User: A helix leucine sits amid the contacts between an antibody Fv and its target, an archaeal acylphosphatase. HC and LC denote the binder's heavy and light chains, each numbered sequentially.

Target: MPAVKITVHGIVQGVGYRALVAEIAKQFGIKGYIENMPDGSVEILAIGKKSKIEEFLKLINVDTKHGPQVHKIDSHAEEETDSYDTFEIS

Starting Fv: VH: QVQLVQSGGGLVQPGGSLRVSCAASGFDFDEHSMDWVRQAPGKGFEWVGRSNNELNDSTTEYAASVRGRFTISRHTSEDLLYLELNTVKTEDTAVYFCARAASYIFHRGERPRELDIWGQGTMVTVSS VL: DIQMTQSPSSVSASVGDRVIITCRASQGVLYLLAWYQQKPGRAPRLLIYDISNLHSGVPSRFSGRGSGTEFTLTINSLQPEDFATYYCQQGLRLPWTFGGGTKVEIK

Backbone model:
Amino acid sequence: MPAVKITVHGIVQGVGYRALVAEIAKQFGIKGYIENMPDGSVEILAIGKKSKIEEFLKLINVDTKHGPQVHKIDSHAEEETDSYDTFEIS
Amino acid sequence: QVQLVQSGGGLVQPGGSLRVSCAASGFDFDEHSMDWVRQAPGKGFEWVGRSNNELNDSTTEYAASVRGRFTISRHTSEDLLYLELNTVKTEDTAVYFCARAASYIFHRGERPRELDIWGQGTMVTVSS
Amino acid sequence: DIQMTQSPSSVSASVGDRVIITCRASQGVLYLLAWYQQKPGRAPRLLIYDISNLHSGVPSRFSGRGSGTEFTLTINSLQPEDFATYYCQQGLRLPWTFGGGTKVEIK
């Protein structure tokens, strides 16, 4: 399965962002994980069909007045894997 | 000034054809997806279709109720959006609105889900 | 298709009242929920996008809340210009679908 490593910058910790991303992943069949990083960013491993990962990347780009505010998304391809059966919040 | 000005419309018999036009001004037409949405008399809204922007490969999408009968096109050098209604039915009677999908390019990708500018609407009446 | 259901279908209210309109989706729509205002014979006007973000020029007496499948539009201290029909719209999956509308009428 295709895999993409994603780093999300912005107001994305302590605002319900990880839960929102997990719901998006569930609806689009994306597996992997999401984790808060010490620098305030969020790291995501997204595993799924290429077209579903493309939709996932669009949807995680959230900007809400009283919730998550994404400022920047960096991503790169990772080696294909099947090591996750679900999308995990770490 | 950002605006959408519609023209065309009117009375057409079942099985006939009609074109509705939408003229855009005050914004970069090619950067926005554009939608057609209709409202039957006394009813709510039904999405008709979308002409996607260049970022989304300039594709068109249609509601199942109109697919194969309606055509959405652009004249990009003139900032015009068209809706061609063919093989019309009485259930196509509605006010037809063109609308601009908001461009949200603050982050990676575009999320043009909401319709932030609407034309004034064009009445199409399908009757014998 | 994602079905959007609004309630109530109409409400009678006075200037200064608080009005709450509910929108329910047949399946989760994430944060992709907008609200529109329409006056008779006029085009709709975008009020709120992404559940709670006010569109430019919309007064702060309008607010939105909700998540997943259930959403509300609140008008705090109703004004004369707020008598209109309000529609929710989901933007997660084509076709874009709208609620049936809620007419806010003067009492």

How is that leucine held?

Reply: Every structure and outcome here comes from prediction, with nothing measured. The leucine, target Leu59, lies against LC Leu32 and Leu92, and its backbone hydrogen-bonds to LC Tyr31. Nearby, LC Leu30 meets target Glu23 and Ile24, LC Tyr31 covers target Leu20 and Val62, and LC Leu92 reaches target Phe28. LC Asn53 hydrogen-bonds to the backbone of target Asp63 and Lys65. HC His107 rests on target Asn61 and bonds to the target Val70 backbone, while HC Arg108 leans on target Ile73.

User: What does LC His55Glu do?

Reply: Predicted binding is reduced. This CDR-L2 histidine has no lasting target contact, and the variant cannot be placed reliably, so contacts leave the loss unexplained.

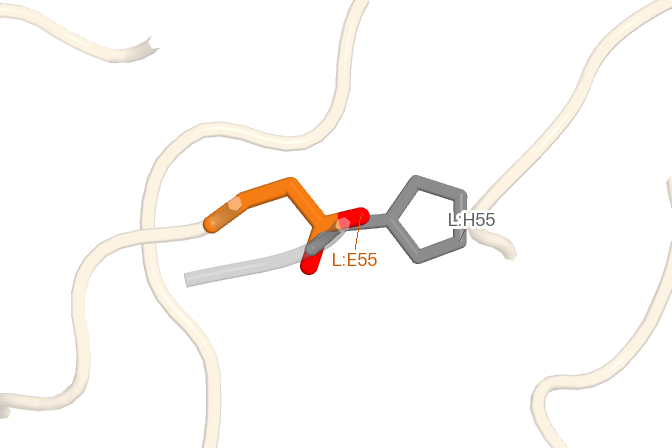
LC His55Glu is shown with the old side chain gray and the new orange; target residues, otherwise blue, are too distant to appear. These views use one predicted model apiece and draw its polar contacts as dashes; some don't hold up in repeat predictions, and the text doesn't count them.

User: And HC Tyr104Leu?

Reply: It is predicted to be severely damaging. The tyrosine has no stable hold on the target, yet leucine leaves the binding mode uncertain. An effect on the shape of CDR-H3 is possible.

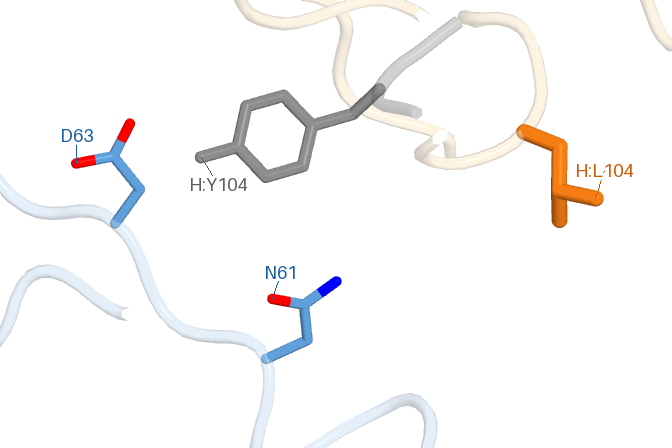
HC Tyr104Leu is overlaid on the earlier pose beside target Asn61 and Asp63.

User: What about LC Leu30Asn?

Reply: Predicted binding is sharply reduced. In CDR-L1, leucine lies against target Glu23 and Ile24; with asparagine, no dependable complex emerges. A polar amide probably suits this partly greasy helix surface poorly.

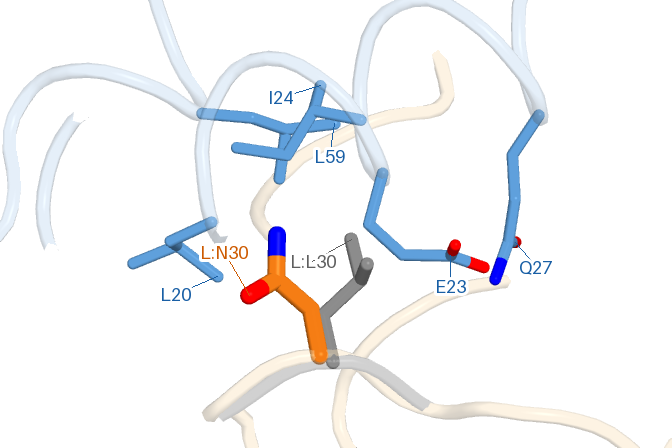
LC Leu30Asn is overlaid on the earlier pose near target Glu23, Ile24 and Leu59.

User: How does HC Arg111Tyr fare?

Reply: The substitution is predicted to be damaging, so the starting design remains the incumbent. This CDR-H3 arginine only grazes target Lys58 and Asn61, and the variant's placement is uncertain. Arginine's charge or flexible reach may matter.

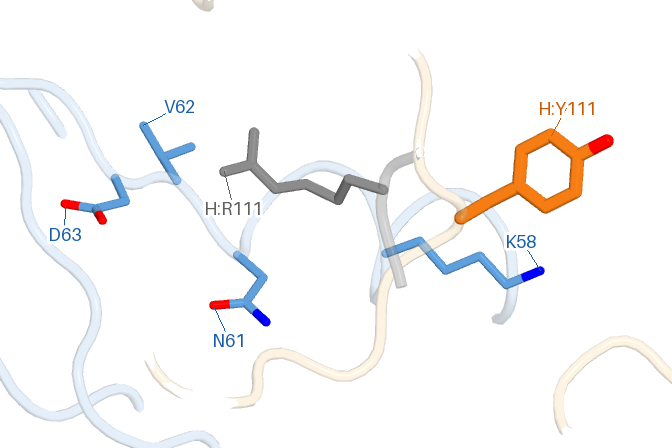
HC Arg111Tyr appears with target Lys58, Asn61, Val62 and Asp63.

User: What happens with HC Ile105Gly/Arg108Ile/Gly109Tyr?

Reply: Predicted binding is improved, and this variant becomes the incumbent. In CDR-H3, Gly109 merely brushes target Asn61. Tyrosine there lies against target Leu57 and Ile73, hydrogen-bonds to target Ser75, and bonds through its backbone to Asn61. HC position 108 gives up target Ile73, HC His107 picks it up, and HC position 105 makes no lasting contact either way. The tyrosine plausibly fills unused surface, though no variant isolates its contribution.

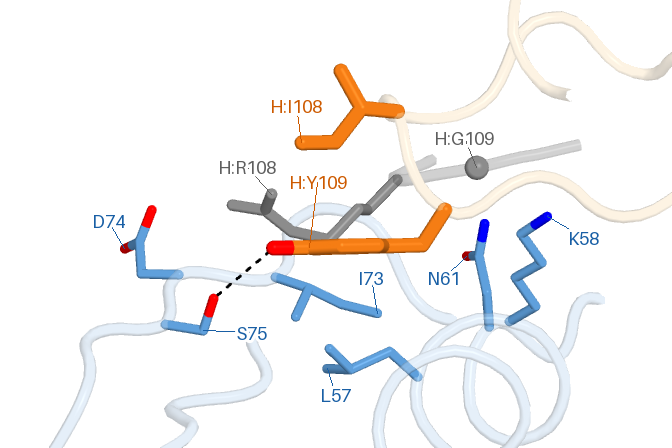
HC Gly109Tyr and Arg108Ile appear with target Leu57, Asn61, Ile73 and Ser75.

User: And HC Phe106Asp/Arg111Ile with LC Asp50Glu?

Reply: Together they are predicted to be highly damaging. In the incumbent, HC Arg111 rests on target Lys58, LC Asp50 skims target Asp63, and HC Phe106 has no steady partner. The variant has no trustworthy pose. Losing the arginine may contribute, as HC Arg111Tyr suggests, but the effects cannot be separated.

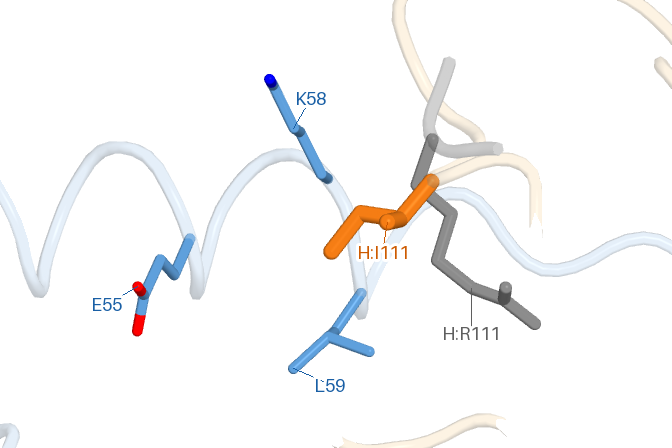
HC Arg111Ile is overlaid on the earlier pose beside target Glu55, Lys58 and Leu59.

User: What of HC Phe106Arg/Tyr109Val with LC Tyr49Glu?

Reply: Predicted binding is greatly reduced, and the complex is no longer well defined. Valine lacks the ring and hydroxyl with which HC Tyr109 reaches target Leu57, Ile73 and Ser75, a likely cost. However, charges also arrive at HC position 106, previously without stable contact, and LC framework position 49, previously grazing target Lys65.

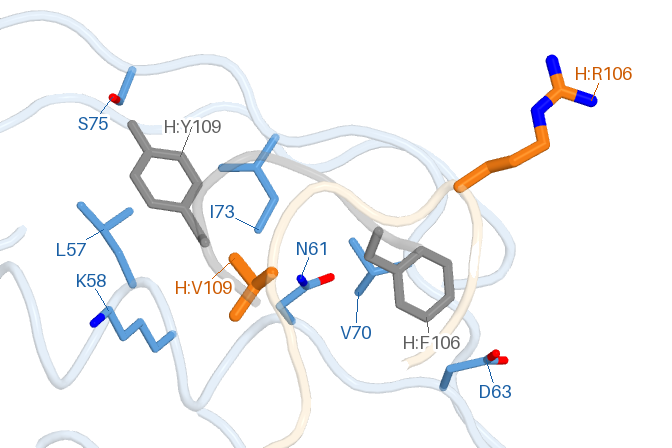
HC Tyr109Val and Phe106Arg are overlaid on the earlier pose near target Leu57, Asn61, Ile73 and Ser75.

User: How about HC Tyr104Asn/Ile108Glu?

Reply: The pair is predicted to be advantageous and is carried forward. Neither CDR-H3 position holds the target before or after, and HC His107 loses target Ile73, so contacts do not explain the gain. Despite the earlier leucine result, HC position 104 does not require tyrosine in this altered loop.

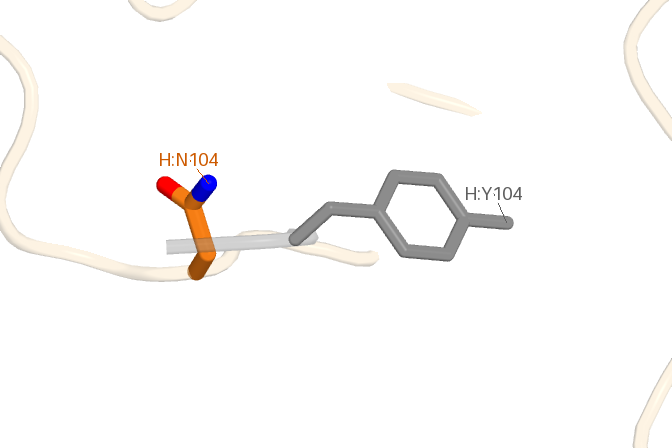
HC Tyr104Asn is shown with no target residue close enough to draw.

User: What does HC Phe106Pro do?

Reply: Predicted binding is essentially unchanged, and the incumbent stays. Neither residue engages the target consistently, and CDR-H3 apparently accommodates proline's restricted backbone here.

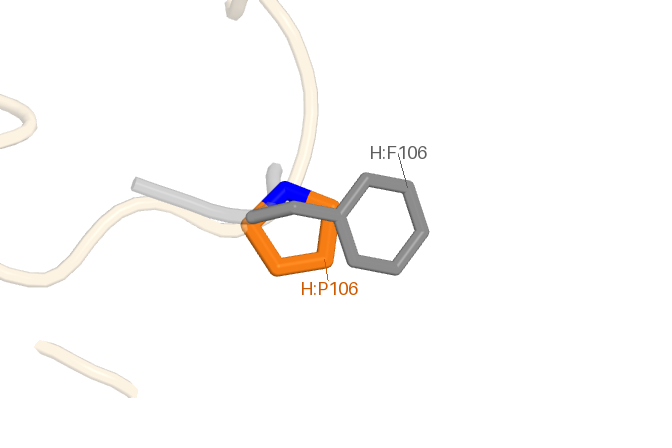
HC Phe106Pro is shown with no target residue in drawing range.

User: And HC Arg111Asp with LC Leu92Phe?

Reply: This variant is predicted to be very damaging and cannot be positioned with confidence. In the incumbent, HC Arg111 lies along target Lys58 and Leu59, while LC Leu92, in CDR-L3, nestles against target Phe28 and Leu59. Aspartate reverses the charge near target Glu55, and phenylalanine may crowd a space suited to leucine. Either could be responsible.

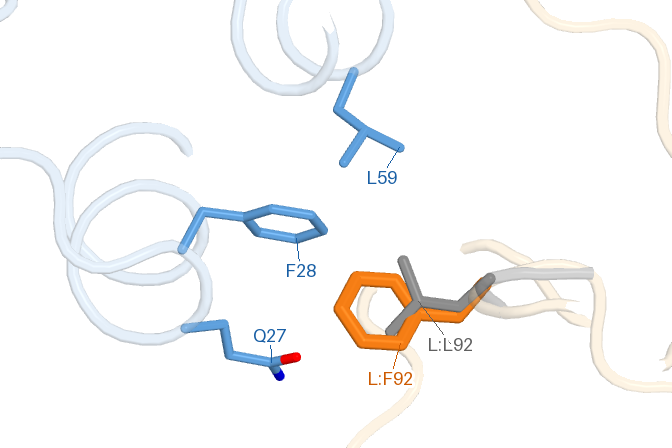
LC Leu92Phe is overlaid on the earlier pose beside target Gln27, Phe28 and Leu59.

User: What about HC Glu114Ala?

Reply: Predicted binding is greatly improved, making this the incumbent. Neither side chain at this CDR-H3 position has a lasting target contact, although LC Leu30 now also reaches target Leu59. The benefit seems indirect: removing the charge might let the loop or the paired domains settle differently.

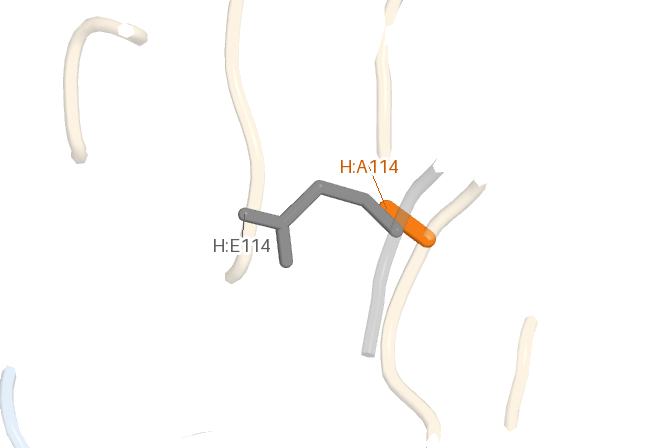
HC Glu114Ala is shown with the target too distant to draw.

User: How does HC Tyr109Thr with LC Leu32Ala fare?

Reply: Predicted binding is steeply reduced. Threonine keeps none of the tyrosine's contacts with target Leu57, Asn61, Ile73 and Ser75, and alanine loses CDR-L1 Leu32's light touch on target Leu59. Elsewhere, HC Asn56 loses a hydrogen bond to target Lys58, LC Leu30 leaves target Leu59, and LC Leu92 leaves target Phe28. Shrinking both side chains appears to loosen the wider interface.

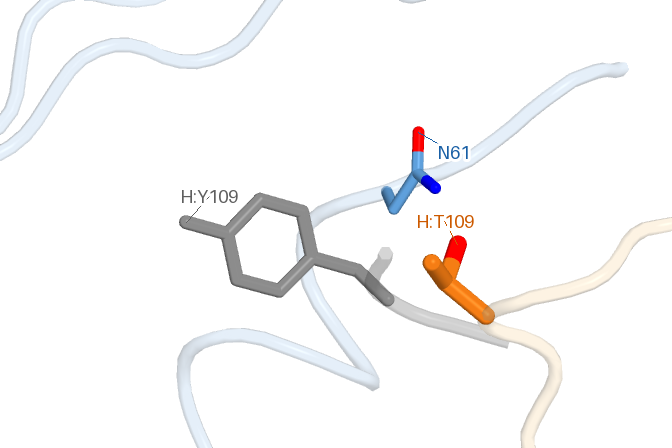
HC Tyr109Thr appears near target Asn61, with the old binder overlaid on the new pose.

User: What does HC Phe106Pro do in the present incumbent?

Reply: It is predicted to be tolerated, with no clear gain, and is not kept. Proline now rests against target Asn61, where phenylalanine has no steady contact. An added contact need not strengthen predicted binding.

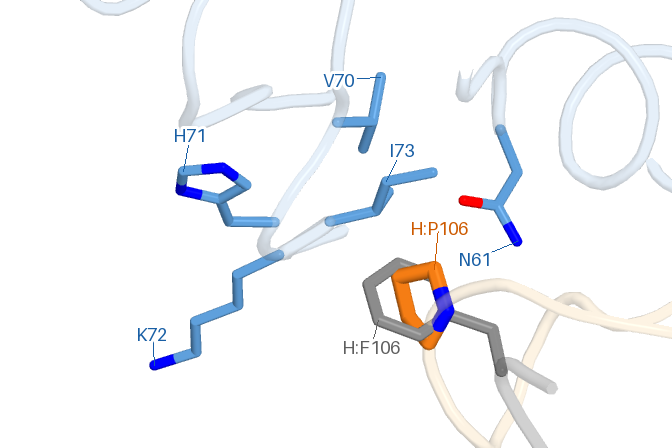
HC Phe106Pro appears with target Asn61, Val70 and Ile73.

User: And HC Ser58Tyr/Glu110Pro with LC Ser52Ala?

Reply: These leave predicted binding about unchanged, so the incumbent stands. HC position 58, in CDR-H2, has no stable contact either way, and HC position 110 skims target Lys58 as either residue. LC position 52 loses a faint contact with target Lys65. The bond from HC Asn56 to target Lys58 also disappears, suggesting it is dispensable here.

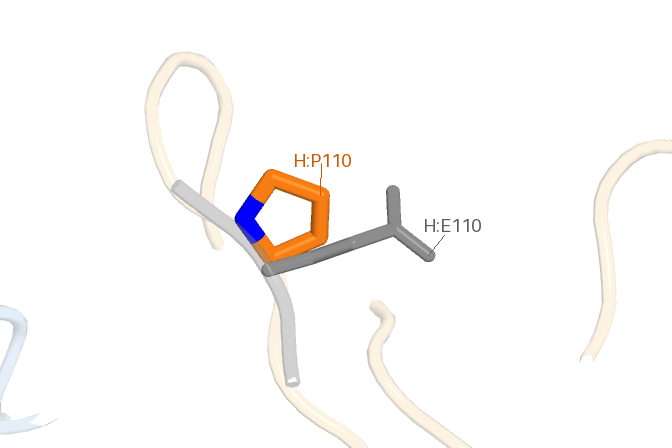
HC Glu110Pro is shown with no target residue near enough to include.

User: What about LC Asp50Asn/Asn53Val/Arg93Lys?

Reply: The combination is predicted to be strongly damaging, with no reliable pose. Valine's side chain cannot reproduce the hydrogen bonds from CDR-L2 Asn53 to the backbone of target Asp63 and Lys65. That is a plausible but unisolated cause, since LC Asp50 only brushes target Asp63 and Thr64, and LC Arg93 only grazes target Gln27 and Phe28.

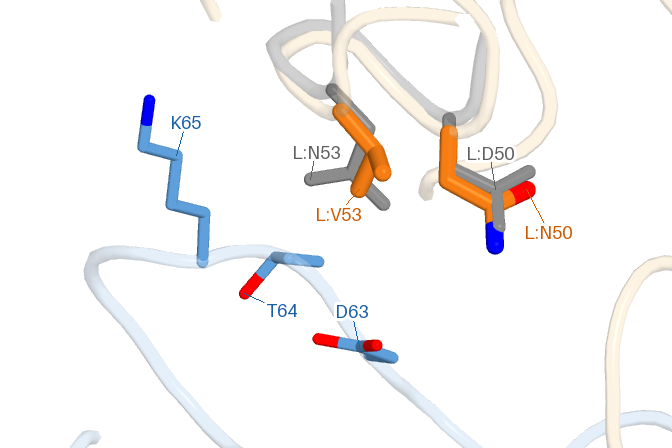
LC Asn53Val and Asp50Asn are overlaid on the earlier pose beside target Asp63, Thr64 and Lys65.

User: Which design is best overall?

Reply: It carries HC Tyr104Asn/Ile105Gly/Arg108Glu/Gly109Tyr/Glu114Ala relative to the start, with LC unaltered. Its predicted binding is greatly improved, and its interface is modelled confidently.

Final Fv: VH: QVQLVQSGGGLVQPGGSLRVSCAASGFDFDEHSMDWVRQAPGKGFEWVGRSNNELNDSTTEYAASVRGRFTISRHTSEDLLYLELNTVKTEDTAVYFCARAASNGFHEYERPRALDIWGQGTMVTVSS VL: DIQMTQSPSSVSASVGDRVIITCRASQGVLYLLAWYQQKPGRAPRLLIYDISNLHSGVPSRFSGRGSGTEFTLTINSLQPEDFATYYCQQGLRLPWTFGGGTKVEIK

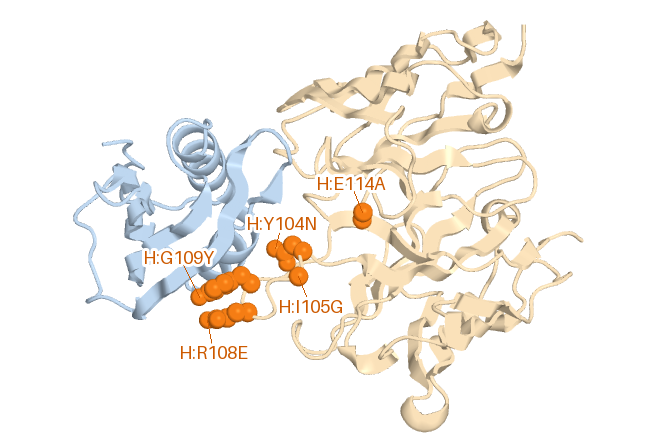
The whole final complex shows the target pale blue, the binder pale orange, and side chains differing from the start as orange spheres.

User: What does this target want from a binder?

Reply: The predictions favor hydrophobic cover around target Leu59 and the neighboring helix, supplied by LC Leu30, Tyr31 and Leu92, although Tyr31 is never varied. They favor a hydroxyl-bearing aromatic at HC position 109, spanning target Leu57, Ile73 and Ser75. A long, positive side chain suits HC position 111, where arginine lies along target Lys58 and Leu59 and forms a salt bridge with target Glu55 in the final model. LC Asn53 offers an amide to the target loop's backbone. Away from direct contact, alanine is preferred to glutamate at HC position 114.

The predictions disfavor asparagine at LC position 30 and replacing HC Arg111, as well as LC His55Glu and HC Tyr104Leu in the starting design. Small side chains at HC position 109, phenylalanine at LC position 92 and valine at LC position 53 also look unfavorable, though that evidence comes only from combined substitutions.